Editing a minibinder against ribosomal protein uS15

The target was the bacterial small ribosomal subunit protein uS15.

Target sequence: MPYTGSKQEAIETLQNHEFDTGSTEVQIGVLTTRIVHLTEHLREHKHDHHSRRGLLKLVGKRGSLLRYLREKNPDRYSQVVTTLELRR

Starting binder: DDVDDIVIDDNIGVLRTLIEIAKESDDGPEDLKKFKEYLREFIDYIKDQTDSPYYRRELAELRRRIAELQ

Folding the sequences together gives this model.
Amino acid sequence: MPYTGSKQEAIETLQNHEFDTGSTEVQIGVLTTRIVHLTEHLREHKHDHHSRRGLLKLVGKRGSLLRYLREKNPDRYSQVVTTLELRR
Amino acid sequence: DDVDDIVIDDNIGVLRTLIEIAKESDDGPEDLKKFKEYLREFIDYIKDQTDSPYYRRELAELRRRIAELQ
């Protein structure tokens, strides 16, 4: 099976040096937006099992990136957490 | 070892929404069982973020609500 372009793009994004260093915070923001959107989607589409499973994966990935950011740059971690609260 | 309370509260909010969705769903027994397993996994993820007795008590209550889903 040939791999999709989105998988290849994800791999290349993670391998970029400067982008990888700055992309953790961007990924956390993108995941937060997706979590909000998917939660709202599920209010209207309650029986969508794939979306339920997808939401848990997104929350898990966001948590892993937050732990990574906390370990690598505690000041940036604090800024991101504050930003997440302000967007609520 | 504690994550900021803001993050923990947000994760619990998502969990509460998912429990309400499951409660209103008419899933078959196997689909519900799989969803309960995922919800318990999410509880464990949140528990790992904090040692707070307050959050542990709240998560224990949510675990009981998950067990009661039909």

Every structure here was computed, and every statement about binding was inferred from those models, with nothing measured.

The first mutant, D31N in the binder's second helix, left predicted binding about the same. Asp31 had rested against the target's His49, and the neutral asparagine kept that contact and added a hydrogen bond to it, with no evident benefit. The starting binder remained the working design.

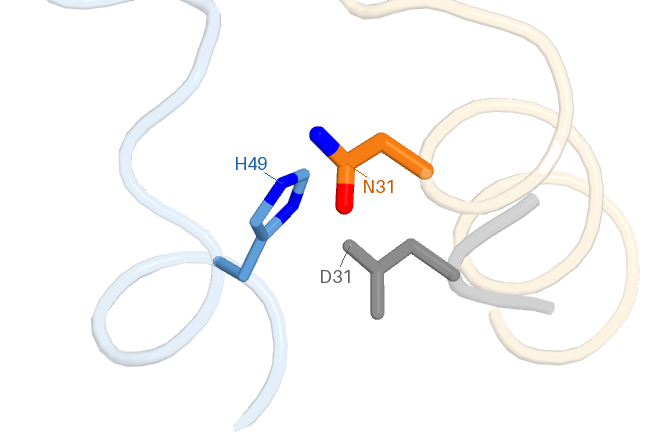
D31N beside the target's His49, with the old side chain in gray, the new one in orange and target residues in blue. Here and below, any dashes link polar atoms that lie close in one sampled model; the discussion ignores those that don't recur across predictions.

K34E, a turn further along that helix, gave a predicted gain. Lys34 had made no lasting contact with the target, whereas the glutamate lay against the target's His49 and hydrogen-bonded to it. The target's Arg52 and Arg53 lie in the same stretch, so reversing the charge probably helped too. This mutant became the working design.

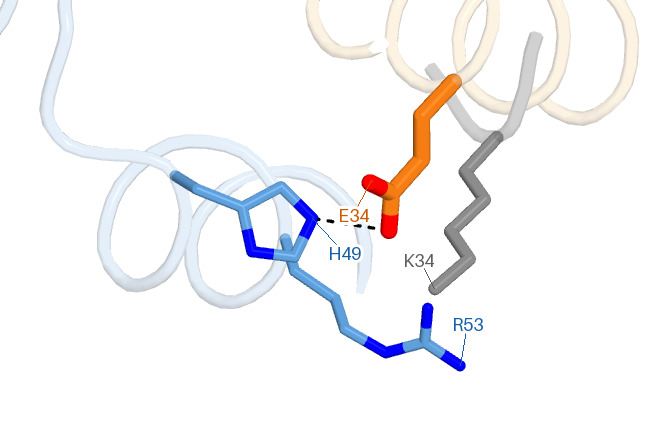
K34E with the target's His49 and Arg53.

Combining L18Y in the first helix with F42L and Y45M in the second produced a large predicted loss. The binder's Leu18 had touched the target's Leu55, Phe42 had covered Leu56 and Val59, and Tyr45 had grazed the surface around Gly60. The mutant could not be placed reliably on the target, so there were no new contacts to compare. Reshaping this hydrophobic patch may have spoiled the fit, but no single edit could be blamed.

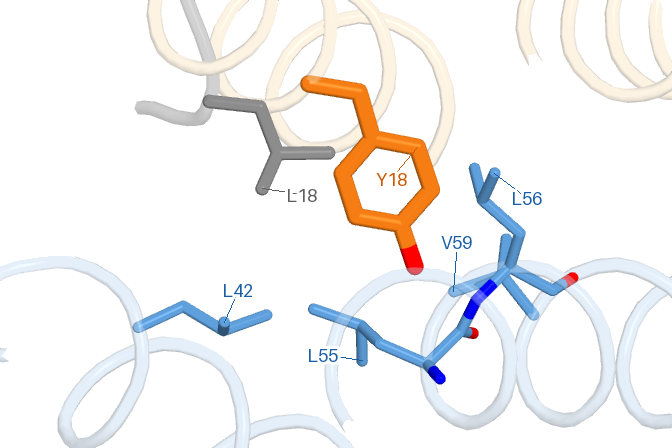
L18Y with the target's Leu42, Leu55, Leu56 and Val59.

D26E, in the loop between the first two helices, was predicted to be tolerated, with no real change. Asp26 had no steady partner in the working design, and the longer glutamate only brushed the target's His47. The edit was not kept.

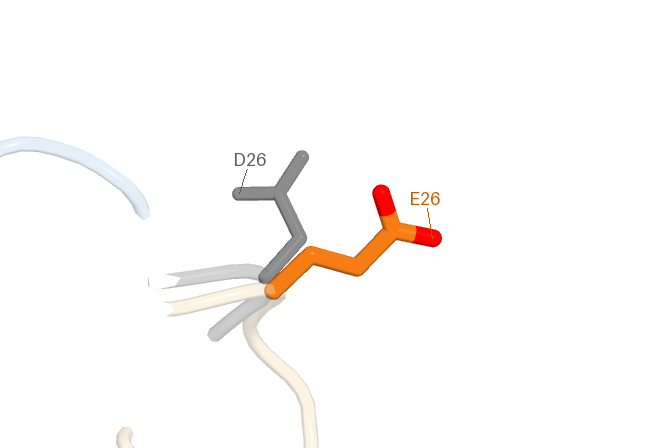
D26E, with the old binder laid onto the new pose and no target residue near enough to draw.

With S25H, in the same loop, computed binding went up. Ser25 had leaned on the target's Lys46, and the histidine made a hydrogen bond with that residue involving the backbone. Far away, the binder's Val3 picked up the target's Arg70 and Tyr77, and Asp4 formed a salt bridge with Arg67. The benefit may therefore have come from a resettling of the whole binder. His25 joined Glu34 in the working design.

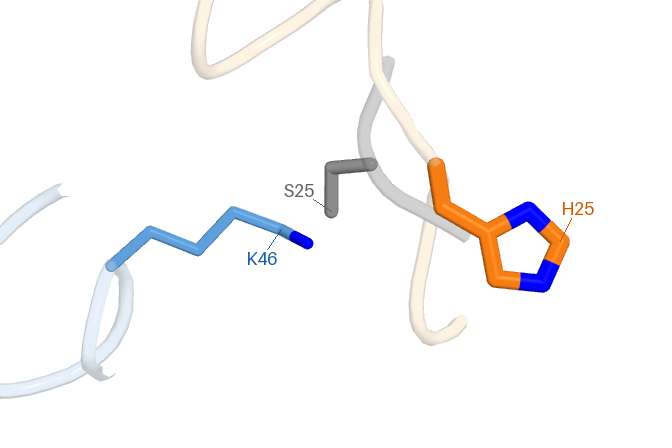
S25H with the target's Lys46, the old binder laid onto the new pose.

F35Y, in the second helix, was predicted to be damaging. Phe35 had lain against the target's Arg52, and the tyrosine kept that contact while also reaching Lys46, so the contacts did not explain the loss. Possibly the added hydroxyl was shielded from water without finding a partner.

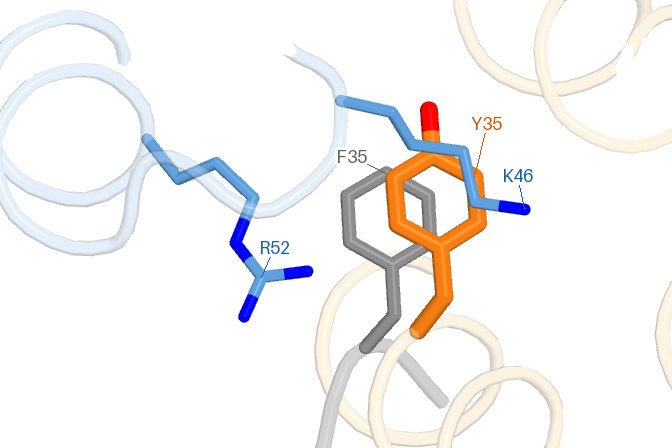
F35Y with the target's Lys46 and Arg52.

Computed binding went down with I21L, in the first helix. Both side chains touched the target's Leu42 and Arg43, but in the mutant the binder's Asp27 lost its salt bridge to Lys46 and Phe42 lost touch with Leu55. Moving the branch point of the side chain may have shifted the binder enough to loosen those contacts.

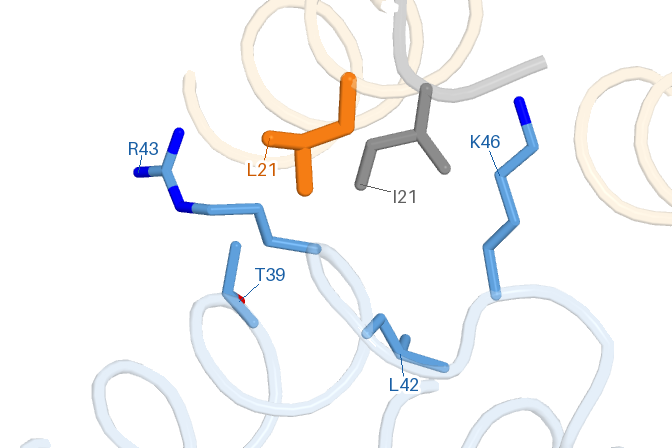
I21L with the target's Thr39, Leu42, Arg43 and Lys46.

The next mutant joined V7A and I21V in the first helix with E41D in the second, and the result was a predicted loss. Each edit shortened a side chain. Val7 had sat against the target's Gly63, Leu66 and Arg67, while alanine only skimmed Leu66. Val21 touched the target's Lys46 in place of Leu42 and Arg43, and Asp41 scarcely reached Leu56, which Glu41 had lain along. The binder's Asn11 gained a hydrogen bond to Arg62, but salt bridges from Asp4 to Arg67 and Glu24 to Arg43 disappeared. Looser packing was a plausible cause, though the edits could not be separated.

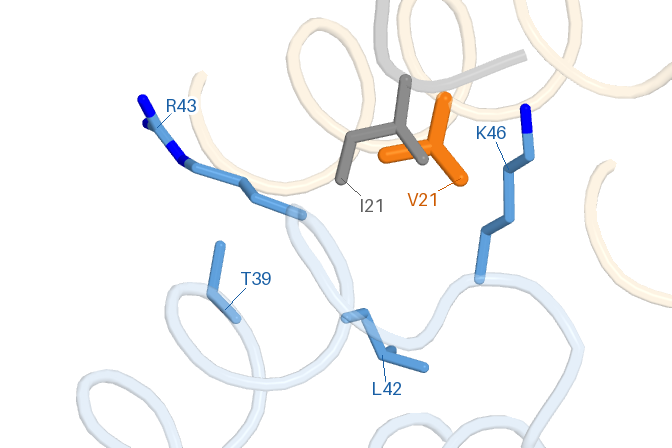
I21V with the target's Thr39, Leu42, Arg43 and Lys46.

G28L, back in the loop, made no appreciable difference to predicted binding and was not kept. Neither glycine nor leucine held a contact with the target. The binder's Ile21 slipped off the target's Leu42, apparently at little cost.

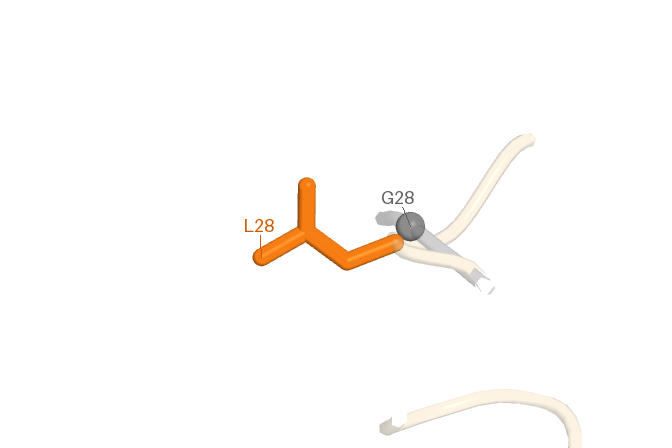
G28L, with the old binder laid onto the new pose and no target residue in drawing range.

The neighbouring edit D27A gave a probable predicted loss. Asp27 had formed a salt bridge with the target's Lys46 and had both touched and hydrogen-bonded to His47. Alanine did none of this, which suggested that the carboxylate helped tether the loop, although the outcome was uncertain.

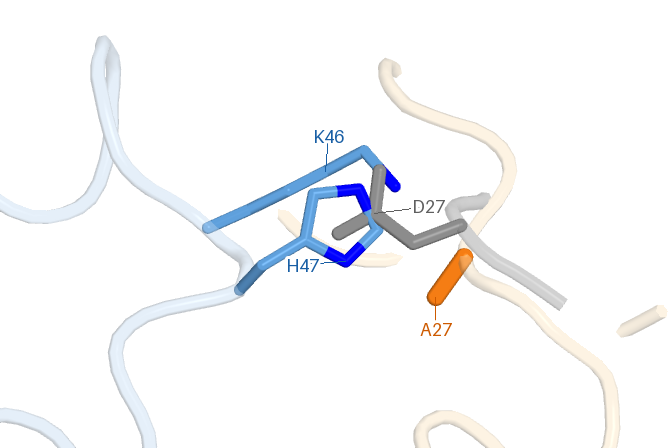
D27A with the target's Lys46 and His47, the old binder laid onto the new pose.

V7Q, early in the first helix, lowered computed binding. The glutamine kept the target's Leu66 and hydrogen-bonded to Tyr77, but gave up valine's contacts with Gly63 and Arg67. The binder's N-terminus rearranged, with Asp2 and Asp4 gaining hydrogen bonds to Arg70 and Tyr77, while Val3 left those residues and Asp4 lost its salt bridge to Arg67. Tyr45 also settled against the target's Val59. A compact nonpolar side chain seemed to suit the surface over Gly63 better than a long polar one.

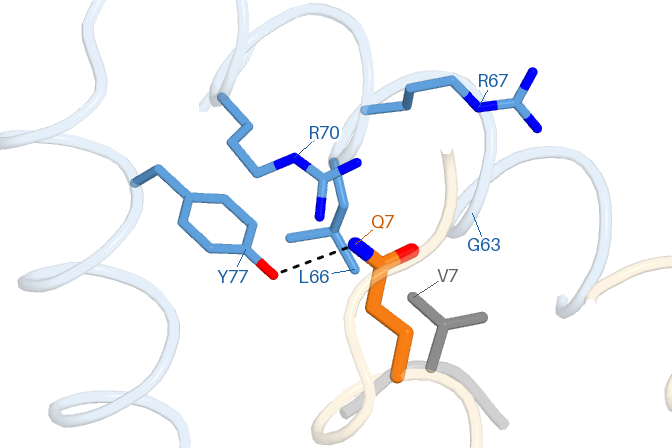
V7Q with the target's Gly63, Leu66, Arg67, Arg70 and Tyr77.

D2S near the N-terminus, D10S in the first helix and D31E in the second together brought a large predicted gain. Position 2 had no stable contact either way, and position 31 rested on the target's His47 both before and after. Ser10 replaced a salt bridge to the target's Arg62 with a hydrogen bond, and also touched Leu86. The binder's Val3 lost its contacts with Arg70 and Tyr77, Asp4 lost its salt bridge to Arg67, and Arg16 came close to the like-charged Arg88. Position 10 showed the clearest local change, but this mutant alone could not assign credit. All three edits entered the working design.

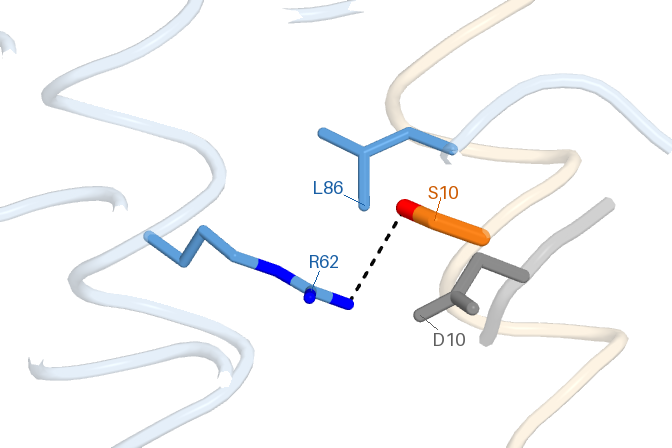
D10S with the target's Arg62 and Leu86.

I6H, in the first helix, was predicted to be severely damaging. Ile6 had nestled among the target's Tyr77, Val81, Leu86 and Arg87, and histidine retained only Val81. The binder's Val7 also left Gly63, and Asp9 lost its salt bridge to Arg88. A flat polar ring was presumably a poor match for this largely hydrophobic site.

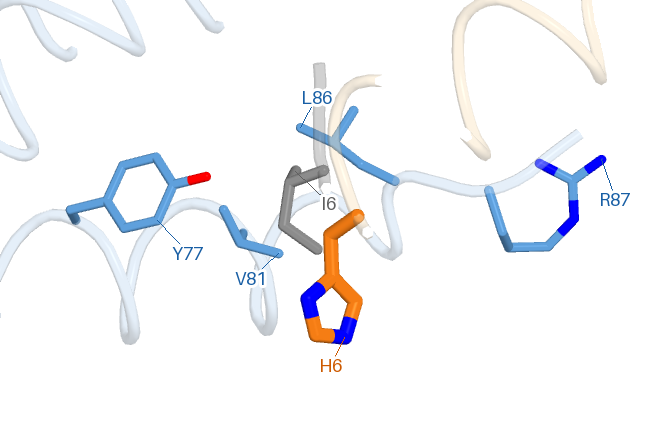
I6H with the target's Tyr77, Val81, Leu86 and Arg87.

S10D restored the original aspartate, and computed binding went down sharply. The salt bridge to the target's Arg62 returned and Leu86 stayed in contact, but the binder's Ile6 lost Arg87, Arg16 moved away from Arg88, and Ile21 traded Thr39 for Leu42. This reversal isolated position 10 and showed that serine mattered greatly in this background. Perhaps a charge beside Leu86 cost more than the salt bridge repaid, or the smaller serine let the target's tail sit closer.

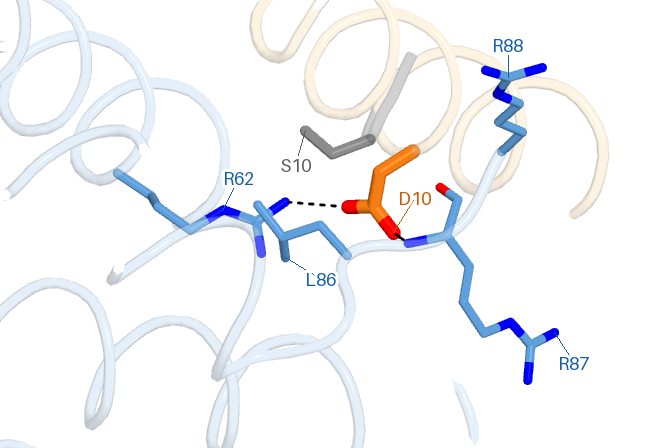
S10D with the target's Arg62, Leu86, Arg87 and Arg88.

Y38F, in the second helix, was predicted to be neutral and was not adopted. The ring still covered the target's Arg52 and Leu56, and losing the hydrogen bond to the Arg52 backbone had little net effect. Elsewhere, the binder's Asp4 regained Arg67, while Glu31 left His47 and Phe42 left Leu55. The hydroxyl appeared dispensable.

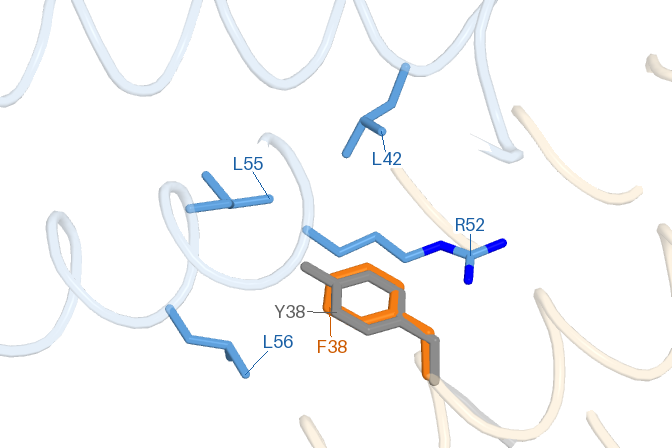
Y38F with the target's Leu42, Arg52, Leu55 and Leu56.

A large predicted loss followed F35M. Methionine touched the target's Lys46 and Arg52, just as phenylalanine did in the working design, although the binder's Ile6 lost Tyr77 and Ile21 moved from Thr39 to Leu42. Since tyrosine had also fared worse, this site seemed to prefer a rigid ring with no polar group.

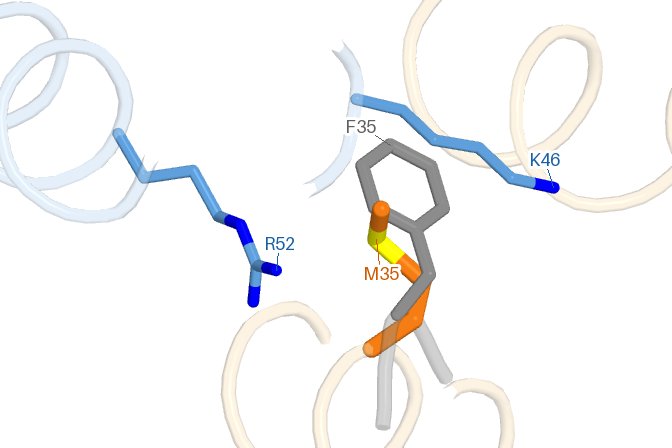
F35M with the target's Lys46 and Arg52.

I46V, in the second helix, also caused a steep drop in computed binding. Neither side chain had a steady contact with the target. The binder's Val3 gained contacts with Leu66, Arg70 and Tyr77, and Glu31 lost His47, which hardly explained so large an effect. Ile46 may have supported the binder's own fold.

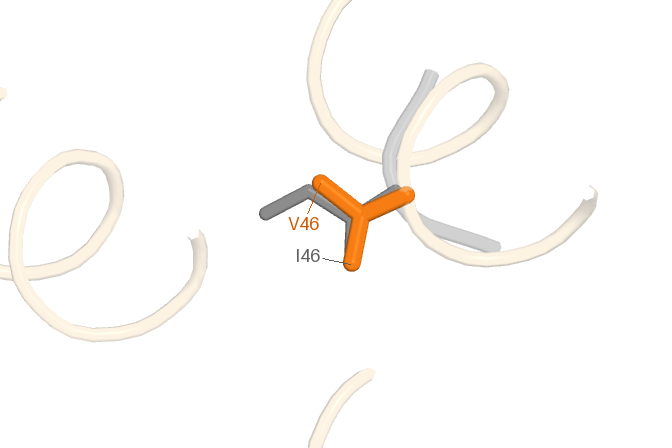
I46V, with no target residue close enough to draw.

The best design overall carried D2S, D10S, S25H, D31E and K34E. It had a confidently modelled interface and represented a large predicted gain over the start.

Final binder: DSVDDIVIDSNIGVLRTLIEIAKEHDDGPEELKEFKEYLREFIDYIKDQTDSPYYRRELAELRRRIAELQ

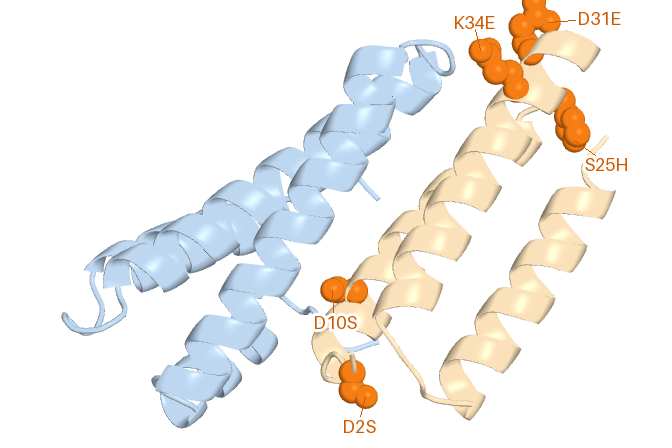
The final complex, with the target in pale blue, the binder in pale orange and the side chains that differ from the start as orange spheres.

Against uS15, the predictions favored closely fitted nonpolar side chains along two helices. In the binder's first helix these were Ile6 at the target's Tyr77, Val81 and Leu86, Val7 over Gly63 and Leu66, and Ile21 near Thr39 and Arg43. In the second they were Phe35 against Lys46 and Arg52, and an aromatic ring, tyrosine or phenylalanine, at position 38. The binder's Leu18, Phe42 and Tyr45 covered the target's Leu55, Leu56 and Val59, though they were only tested together.

Around that core, the models favored glutamate at binder position 34, facing the target's His49 and Arg52, and probably aspartate at 27, facing Lys46. Histidine was preferred to serine at 25, although it held no steady contact in the final model. Position 10 called for a small, neutral serine, even with the target's Arg62 beside it. The predictions argued against a charge there, polar replacements at 6 and 7, leucine at 21, tyrosine or methionine at 35, and trimming Ile46, even though it made no steady contact with the target.